Redesigning a Minibinder Against an Archaeal Helix-Turn-Helix Domain

The target was a helix-turn-helix type 11 domain-containing protein from an uncultured archaeon; the sequence shown may be one domain of it. Helix-turn-helix domains are best known for binding DNA.

Target sequence: MRRSSLDIKKAILTVLKKEGEVSLRELDIKVNTNYKTIREQVKELEFFKQVEIIKHEKSEKTGRPFTSVKLTE

The binder was a minibinder of 90 residues. Replacements were tried on the current lead, and a design became the new lead only if it was predicted to bind better. Nothing was tested at the bench: the structures and all effects on binding are a model's predictions.

Starting binder: SGKSADELIDEFANSAVRALRAPEGERDELRRELKRAIYELADFLDSEEGIIELFFGFDEGGLRVSFESKNPAAREFHREAMAIVAERAQ

Modelled complex:
């Protein structure tokens, strides 16, 4: 069943409140939606200054760049 | 970490078939497992920045998984992986 954009935003914020900084992939897994949806919703939340998007140059696990998200302070 | 592309594709295909055959009450957790498998494959084939679209869904025809990447080799592996899923789902 498809959740509304508002429901997905609430789920994202709930995950971030519990866990702090979370990668986009882990957000997709935990909210259990689609990667594109997570990117879009997080960009909207960033526009409203509710979250910060953080780009990392190198993952300790993979050595590849990745993107994470956390609540604004 | 030391898994080959063939091993990652095999694990993804087995996970996808399990999800196709699972009772409806188990589908959310199996969808999460499938996402972990495809993200592990994506790490092997491409970076997170290379992923353009990753979609998981169920419809009348079964499980739909789409994966797009800027890396042509990753797209070829995805096509091969989906062919294997189709074979095993029969």
């Amino acid at each position: 069943m498809r959740r509304s954009s508002l429901d997905i935003k609430k789920a994202i914020l709930t995950v971030l409140k519990k866990e702090g900084e979370v990668s986009l992939r882990e957000l997709d897994i935990k909210v259990n939606t689609n990667y594109k949806t997570i990117r879009e919703q997080v960009k909207e939340l960033e526009f409203f200054k509710q979250v910060e998007i953080i780009k990392h140059e190198k993952s300790e696990k993979t050595g590849r760049p990745f993107t994470s998200v956390k609540l604004t302070e | 970490s030391g898994k080959s592309a063939d091993e990652l594709i095999d694990e993804f295909a087995n996970s996808a078939v399990r999800a196709l055959r699972a009772p409806e009450g188990e589908r959310d957790e199996l969808r999460r497992e499938l996402k972990r498998a495809i993200y592990e494959l994506a790490d092997f084939l491409d970076s997170e920045e290379g992923i353009i679209e990753l979609f998981f869904g169920f419809d009348e025809g079964g499980l739909r998984v789409s994966f797009e990447s800027k890396n042509p080799a990753a797209r070829e592996f995805h096509r091969e992986a989906m062919a294997i899923v189709a074979e095993r789902a029969q």

The site on the target centred on a helix carrying Arg25, Asp28 and Ile29, the loop Asn32 to Asn34 after it, and the start of the next helix at Tyr35 and Lys36. Phe66 and Thr67, on a strand, lay at one edge. The surface was mixed: charged side chains, a greasy isoleucine, an aromatic ring and exposed backbone. The binder met it mainly with its second helix (Asp28, Arg32, Lys35, Arg36, Tyr39 and Asp43) and with the loop after it (Glu48 and Glu53 to Phe56). Some numbers occur in both chains, so each residue is assigned to its chain below.

Design 1 carried p.Tyr39Gln, p.Leu54Tyr and p.Phe55Met. The variant showed much reduced predicted binding to the target, and the current lead stayed. In the lead, binder Tyr39 packed against target Arg25, Ile29 and Tyr35 and hydrogen-bonded to Asp28. Leu54 made a backbone hydrogen bond with target Tyr35, and Phe55 packed on Asn34. The model could not place the new side chains reliably. Glutamine has no aromatic ring to fill the space of a tyrosine, which may have mattered, but the three replacements cannot be separated.

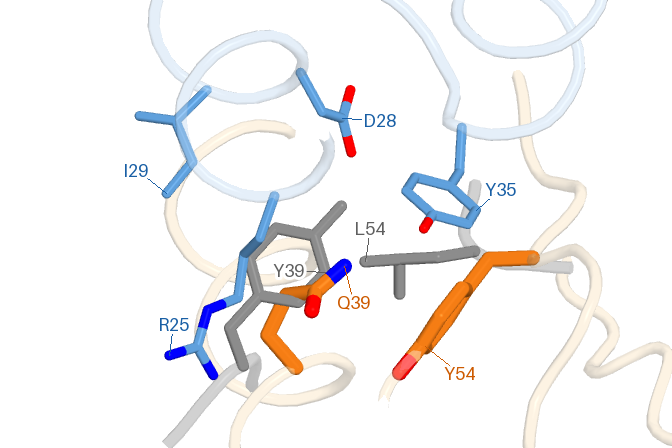
Close-up of p.Tyr39Gln and p.Leu54Tyr, with the old side chain gray, the new one orange, and target residues Arg25, Asp28, Ile29 and Tyr35 blue. These views use one predicted model apiece and draw its polar contacts as dashes; the text follows the consensus of the predictions, so the two can differ.

Design 2 carried a single replacement, p.Arg32Tyr, on the second helix. With this replacement made, the binder was predicted to bind the target worse, so the lead was kept. Arg32 had packed on target Ile29 and Asn32, and its side chain had hydrogen-bonded to the backbone of Ile29. No dependable position emerged for the tyrosine. A likely reason is shape: arginine is long and flexible with a polar end, whereas tyrosine is a bulky, rigid ring.

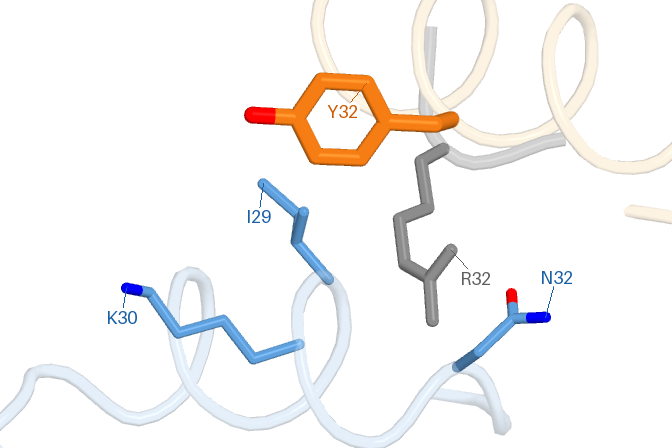
Close-up of p.Arg32Tyr, with target residues Ile29, Lys30 and Asn32.

Design 3 carried p.Tyr39Gln, p.Leu54Phe and p.Phe55Leu. The grip of this variant on the target was predicted to loosen greatly, and the lead was unchanged. The contacts at stake were those of Design 1: the packing and hydrogen bond of Tyr39, the backbone bond of Leu54 and the packing of Phe55. Again the replaced residues had no trustworthy placement. Glutamine at 39 was common to both designs while the loop residues differed, so loss of the tyrosine is a reasonable suspect, though not an isolated one.

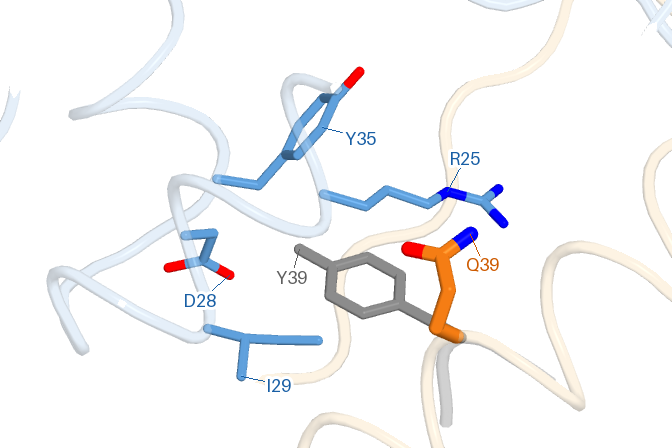
Close-up of p.Tyr39Gln, the variant laid onto the earlier design's pose, with target residues Arg25, Asp28, Ile29 and Tyr35.

Design 4 carried p.Arg32Gln, p.Arg36Lys and p.Ala42Ile, all on the second helix. The variant showed essentially unchanged predicted binding, and it did not replace the lead. Gln32 kept only slight contact with target Ile29, Lys30 and Asn32, losing the arginine's hydrogen bond. Lys36 still packed on Ile29, as Arg36 had. Residue 42 had little contact before and none that lasted after. Elsewhere, the backbone of Leu54 gained a hydrogen bond to target Asn34, and Phe55 packed on Thr33. These gains may have offset the loss at 32.

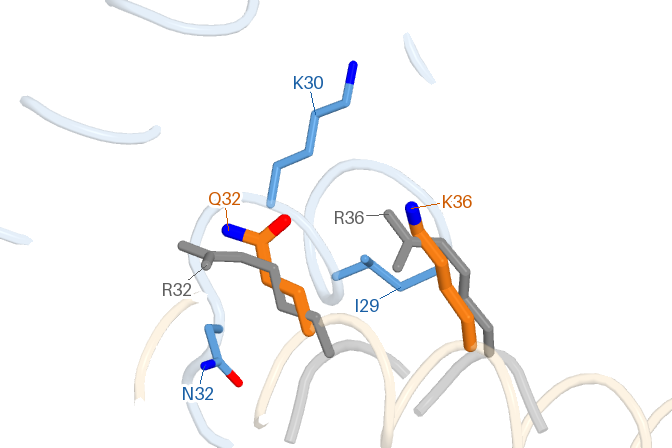
Close-up of p.Arg32Gln and p.Arg36Lys, with target residues Ile29, Lys30 and Asn32.

Design 5 carried p.Asp46Gly, p.Glu49Asp and p.Leu54Ile, all in the loop. The variant showed about the same predicted binding to the target as the lead, which was retained. Asp49 now packed on target Tyr35, where Glu49 had only brushed Pro65. Gly46 came just within reach of Arg64. Against that, residue 54 lost its backbone hydrogen bond with Tyr35, and Phe55 no longer packed on Asn34. Gains and losses may have cancelled, but the contacts alone cannot prove it.

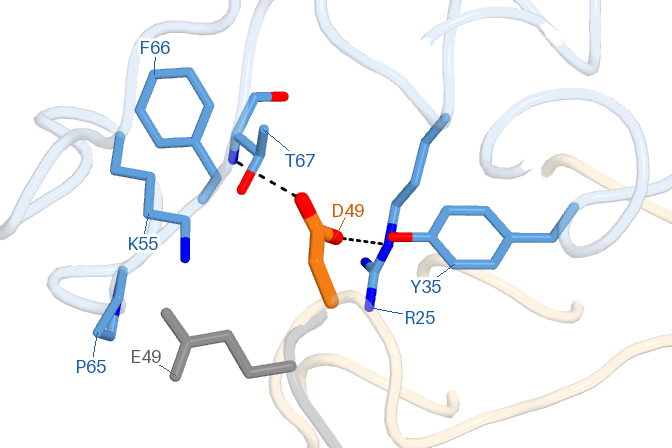
Close-up of p.Glu49Asp, with target residues Arg25, Tyr35, Lys55, Pro65, Phe66 and Thr67.

Design 6 carried p.Tyr39His, p.Leu54Met and p.Phe55His. With these replacements made, the binder was predicted to bind the target worse, and the lead stood. Tyr39 was again the residue with most to lose: packing on target Arg25, Ile29 and Tyr35, and a hydrogen bond to Asp28. The model gave no clear position for any of the three new residues. Histidine is aromatic but smaller than tyrosine, so it may have filled the space less well; the loop replacements could also have contributed.

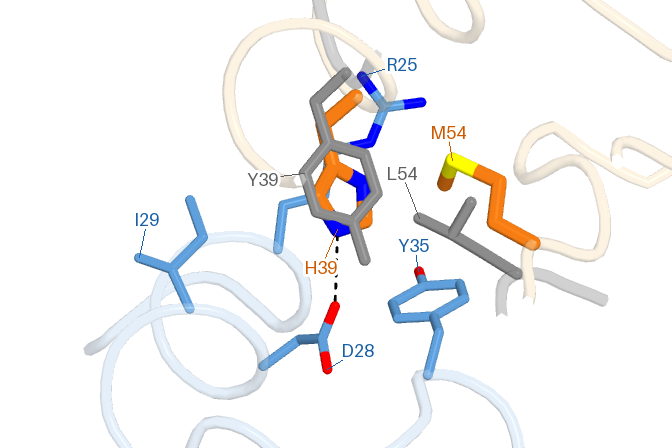
Close-up of p.Tyr39His and p.Leu54Met, with target residues Arg25, Asp28, Ile29 and Tyr35.

Design 7 carried p.Arg32Ala alone. The grip of this variant on the target was predicted to loosen, and the lead was kept. Because nothing else changed, the loss can be assigned to this position. Alanine has a very short, nonpolar side chain. It could not hydrogen-bond to the backbone of target Ile29 as arginine had, or cover Ile29 and Asn32 to the same extent. The pose itself was too uncertain to show what took the place of those contacts.

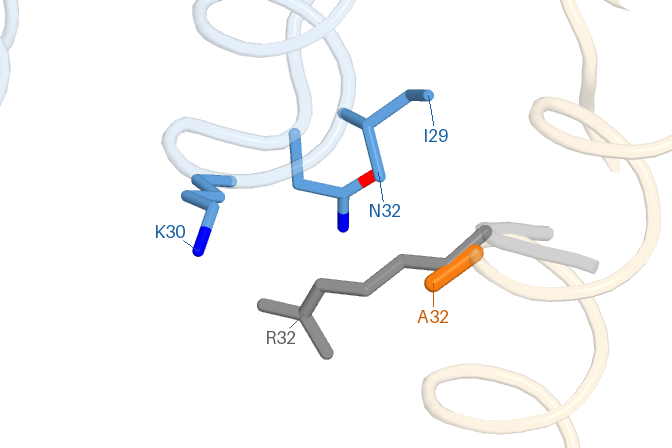
Close-up of p.Arg32Ala, with target residues Ile29, Lys30 and Asn32.

Design 8 carried p.Arg36Phe, p.Asp43Tyr and p.Ile51Val. The variant showed far poorer predicted binding, and the lead remained in place. Asp43 had formed a salt bridge with target Arg25 and packed on Thr62; Arg36 had packed on Ile29; Ile51 had made only marginal contact with Arg25. None of the new side chains could be positioned with confidence. Tyrosine carries no negative charge to pair with Arg25, which is one plausible cause, although p.Arg36Phe may have done harm too.

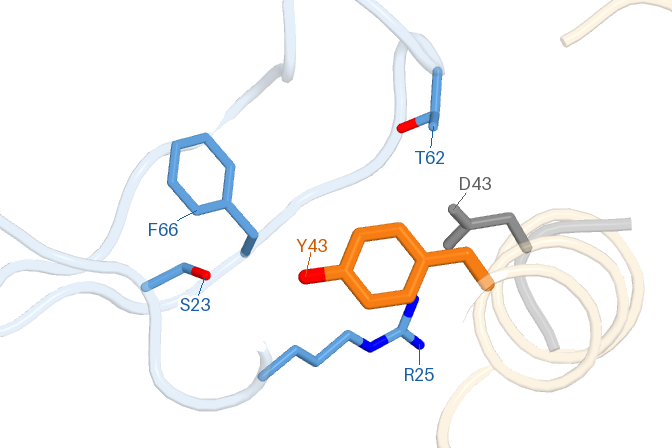
Close-up of p.Asp43Tyr, the variant laid onto the earlier design's pose, with target residues Ser23, Arg25, Thr62 and Phe66.

Design 9 carried p.Asp28Gly, p.Arg32His and p.Tyr39His, spread along the second helix. The variant showed strongly reduced predicted binding to the target, and the lead did not change. Binder Asp28 had used its backbone to hydrogen-bond to target Asn32, while Arg32 and Tyr39 had made the contacts already described. The new residues could not be placed reliably. Three contact positions were altered at once, and both histidines are smaller than the residues they replaced, so lost coverage is a fair inference without a single culprit.

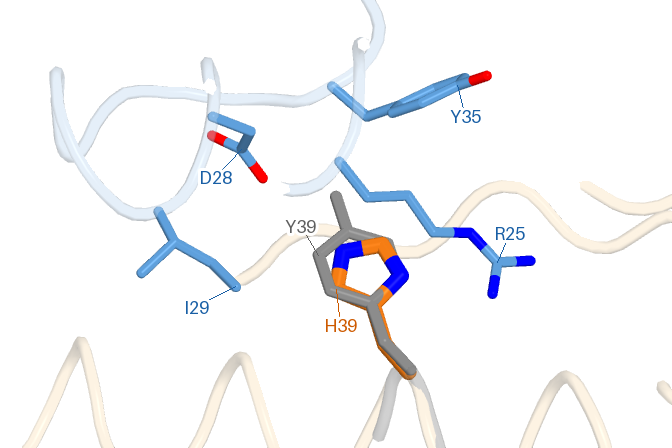
Close-up of p.Tyr39His, the variant laid onto the earlier design's pose, with target residues Arg25, Asp28, Ile29 and Tyr35.

Design 10 carried p.Ala37Ile, p.Phe55Tyr and p.Gly57Glu. With these replacements made, the binder was predicted to bind the target better, and this design became the current lead. Tyr55 packed on target Asn34 just as Phe55 had, and residues 37 and 57 had no steady contact with the target before or after. The visible gain was elsewhere: binder Glu53, itself unchanged, formed a salt bridge with target Arg39. That pairing of opposite charges may have helped, but which replacement brought it about is unknown.

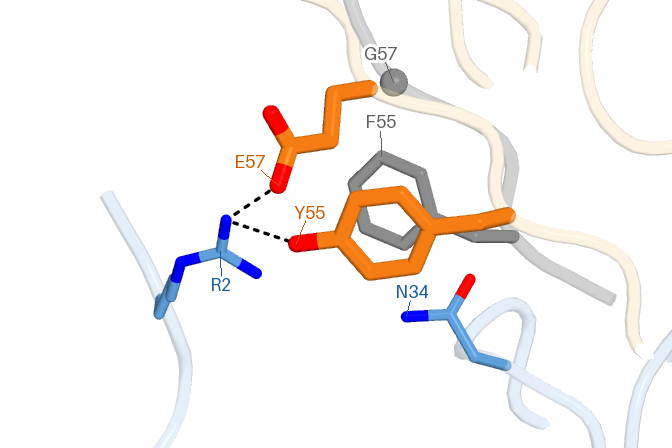
Close-up of p.Phe55Tyr and p.Gly57Glu, with target residues Arg2 and Asn34.

Design 11 carried p.Arg32Met, p.Glu48Leu and p.Glu53Lys. The grip of this variant on the target was predicted to loosen greatly, and the lead from Design 10 was kept. In that lead, Arg32 hydrogen-bonded to the backbone of target Ile29 and Lys30, Glu53 paired with Arg39, and Glu48 had no steady contact. The substituted residues had no dependable pose. Lysine at 53 would put a positive charge where a negative one had faced Arg39, a likely source of repulsion, though methionine at 32 also gave up a polar end.

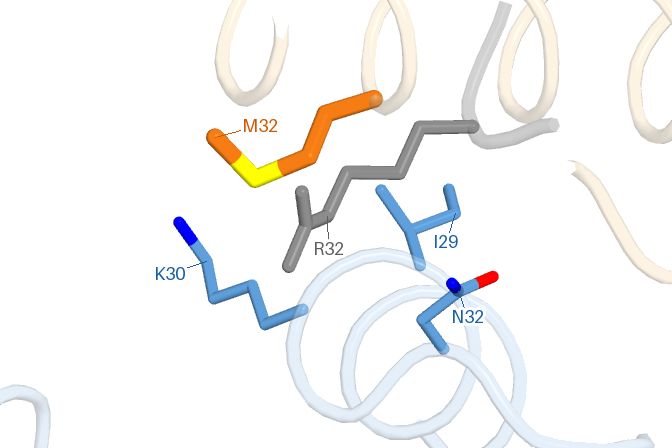
Close-up of p.Arg32Met, with target residues Ile29, Lys30 and Asn32.

Design 12 carried p.Asp28Glu, p.Lys35Ala and p.Glu57Ile. The variant showed far poorer predicted binding, and the lead was unchanged. Lys35 had been busy: it packed on target Asp28, Ile29 and Asn32, formed a salt bridge with Asp28, and hydrogen-bonded to the backbone of Thr33. Binder Asp28 had made its backbone bond to Asn32, and Glu57 had touched nothing steadily. The model left the new side chains unresolved. Alanine has neither charge nor length to replace lysine, which probably counted, but this design does not isolate it.

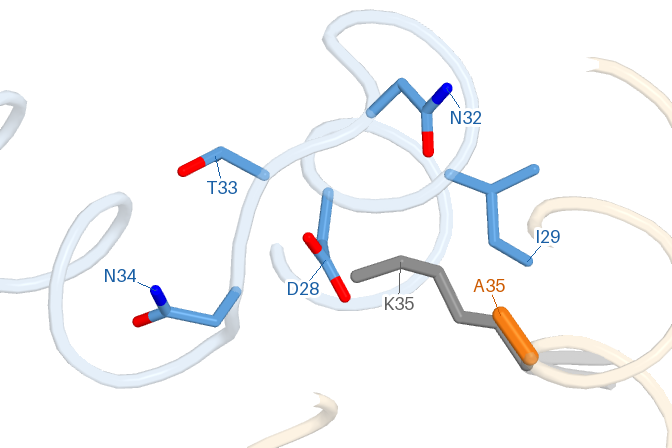
Close-up of p.Lys35Ala, with target residues Asp28, Ile29, Asn32, Thr33 and Asn34.

Design 13 carried p.Leu34Arg, p.Leu45Phe and p.Gly50Pro. The variant showed improved predicted binding to the target and became the current lead. Pro50 now packed on target Tyr35, where Gly50 had made no steady contact; residues 34 and 45 had none before or after. Tyr39 also packed on target Asp28, Asp46 formed a salt bridge with Arg64, and the backbone of Ser47 hydrogen-bonded to Arg25. In exchange, the Tyr39 backbone bond to Arg25 and the Glu53 pairing with Arg39 were lost. Proline offers a nonpolar surface that glycine lacks, which may explain part of the gain.

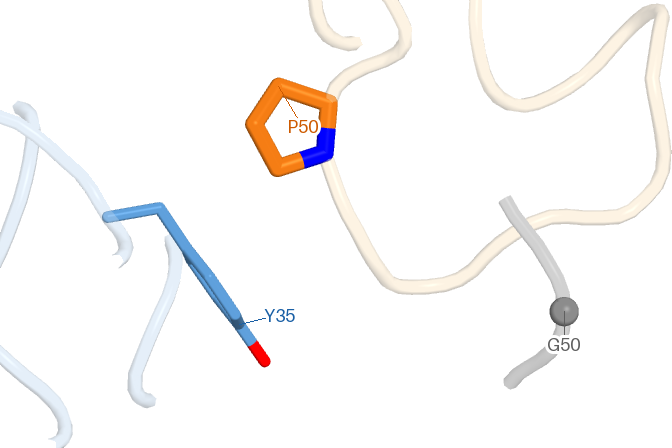
Close-up of p.Gly50Pro, the old binder laid onto the new pose, with target residue Tyr35.

Design 14 carried p.Ala5Leu alone, on the first helix. With this replacement made, the binder was predicted to bind the target better, and the design was taken forward as the lead. Neither alanine nor leucine at this position had steady contact with the target. The replacement is isolated, so the predicted gain belongs to it, but the contacts do not explain it.

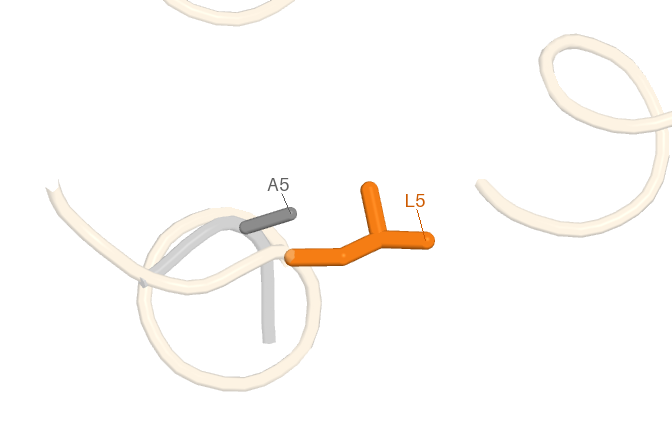
Close-up of p.Ala5Leu, where no target residue is close enough to be drawn.

Design 15 carried p.Arg31Tyr, p.Tyr39Phe and p.Leu54Val. The grip of this variant on the target was predicted to loosen greatly, and the lead stayed. Arg31 had packed on target Asn32 and hydrogen-bonded to it and to the backbone of Asn32 and Thr33; Tyr31 only grazed Asn32. Phe39 kept all the packing of Tyr39 but lost the hydrogen bond to Asp28. Residue 54 was marginal throughout, and Glu53 lost its packing on Asn34 and Tyr35. Fewer polar contacts is the simplest reading, with the share of each replacement unknown.

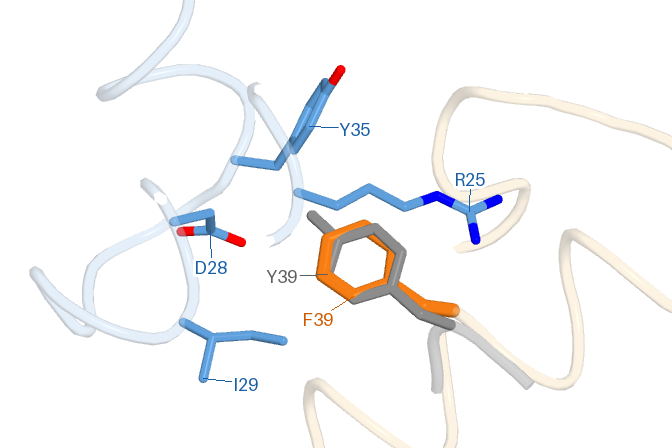
Close-up of p.Tyr39Phe, with target residues Arg25, Asp28, Ile29 and Tyr35.

Design 16 carried p.Asp43Thr, p.Glu48Gln and p.Phe56Ala. The variant showed far poorer predicted binding, and it was not carried forward. Asp43 had formed salt bridges with target Arg25 and Arg64; Thr43 kept only hydrogen bonds to them, the one to Arg64 through its backbone. Glu48 had packed on Phe66, hydrogen-bonded to the backbone of Thr67 and, through its own backbone, to Arg25; Gln48 merely packed on Pro65. Residue 56 had no steady contact either way. Losing negative charge beside two arginines probably hurt.

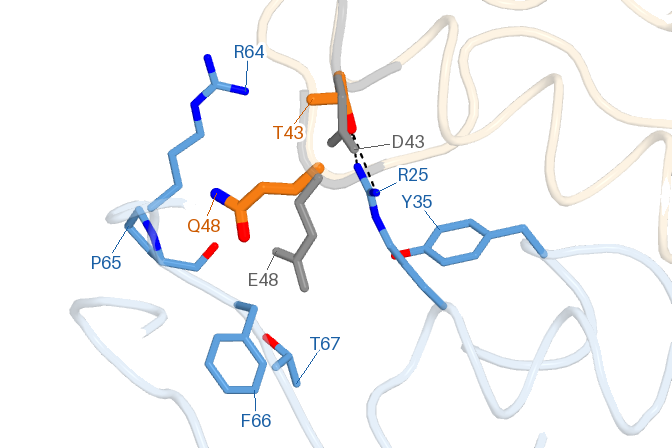
Close-up of p.Glu48Gln and p.Asp43Thr, with target residues Arg25, Tyr35, Arg64, Pro65, Phe66 and Thr67.

The best design overall was therefore Design 14, which combined the replacements of Designs 10, 13 and 14. It was predicted to bind far better than the starting binder, with a confidently modelled interface.

Final binder: SGKSLDELIDEFANSAVRALRAPEGERDELRRERKRIIYELADFFDSEEPIIELYFEFDEGGLRVSFESKNPAAREFHREAMAIVAERAQ

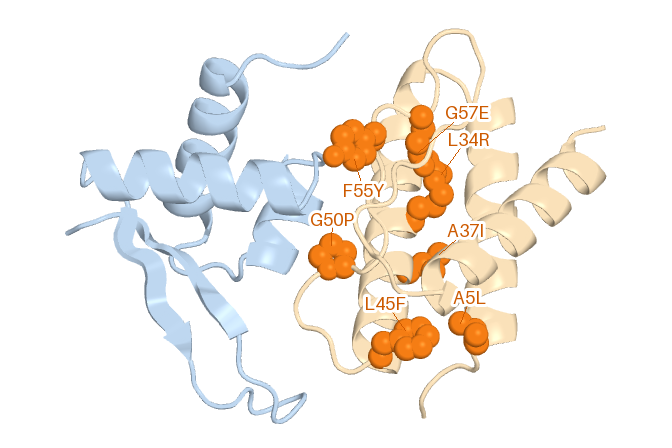
The whole final complex, with the target pale blue, the binder pale orange, and the side chains that differ from the start shown as orange spheres.

What does this target want from a binder? The predictions favor a second helix that presents long, polar side chains to target Asp28, Ile29 and the loop after them. The clearest evidence is at position 32, where tyrosine and alanine, each tried alone, were both predicted to weaken binding. Arginine suits it; glutamine was tolerated, but only in company with other replacements. Lysine at 35 fits the negative charge of Asp28, and arginine at 31 fits the polar loop, though each was tested only within a group. At position 39 the predictions favor tyrosine, with both its ring and its hydroxyl group: glutamine, histidine and phenylalanine all appeared in weaker designs, always with other changes.

Near target Arg25 and Arg64, they favor acidic side chains, with aspartate at 43 and glutamate at 48, and advise against neutral replacements there. Glutamate at 53 also looks worth keeping, and a lysine there is best avoided. In the loop, proline at 50 and tyrosine at 55 came with predicted gains, but neither was tested alone. Position 54 remains unsettled. Finally, leucine at position 5 is a reminder that a replacement far from the interface can matter to the prediction even when no contact shows why.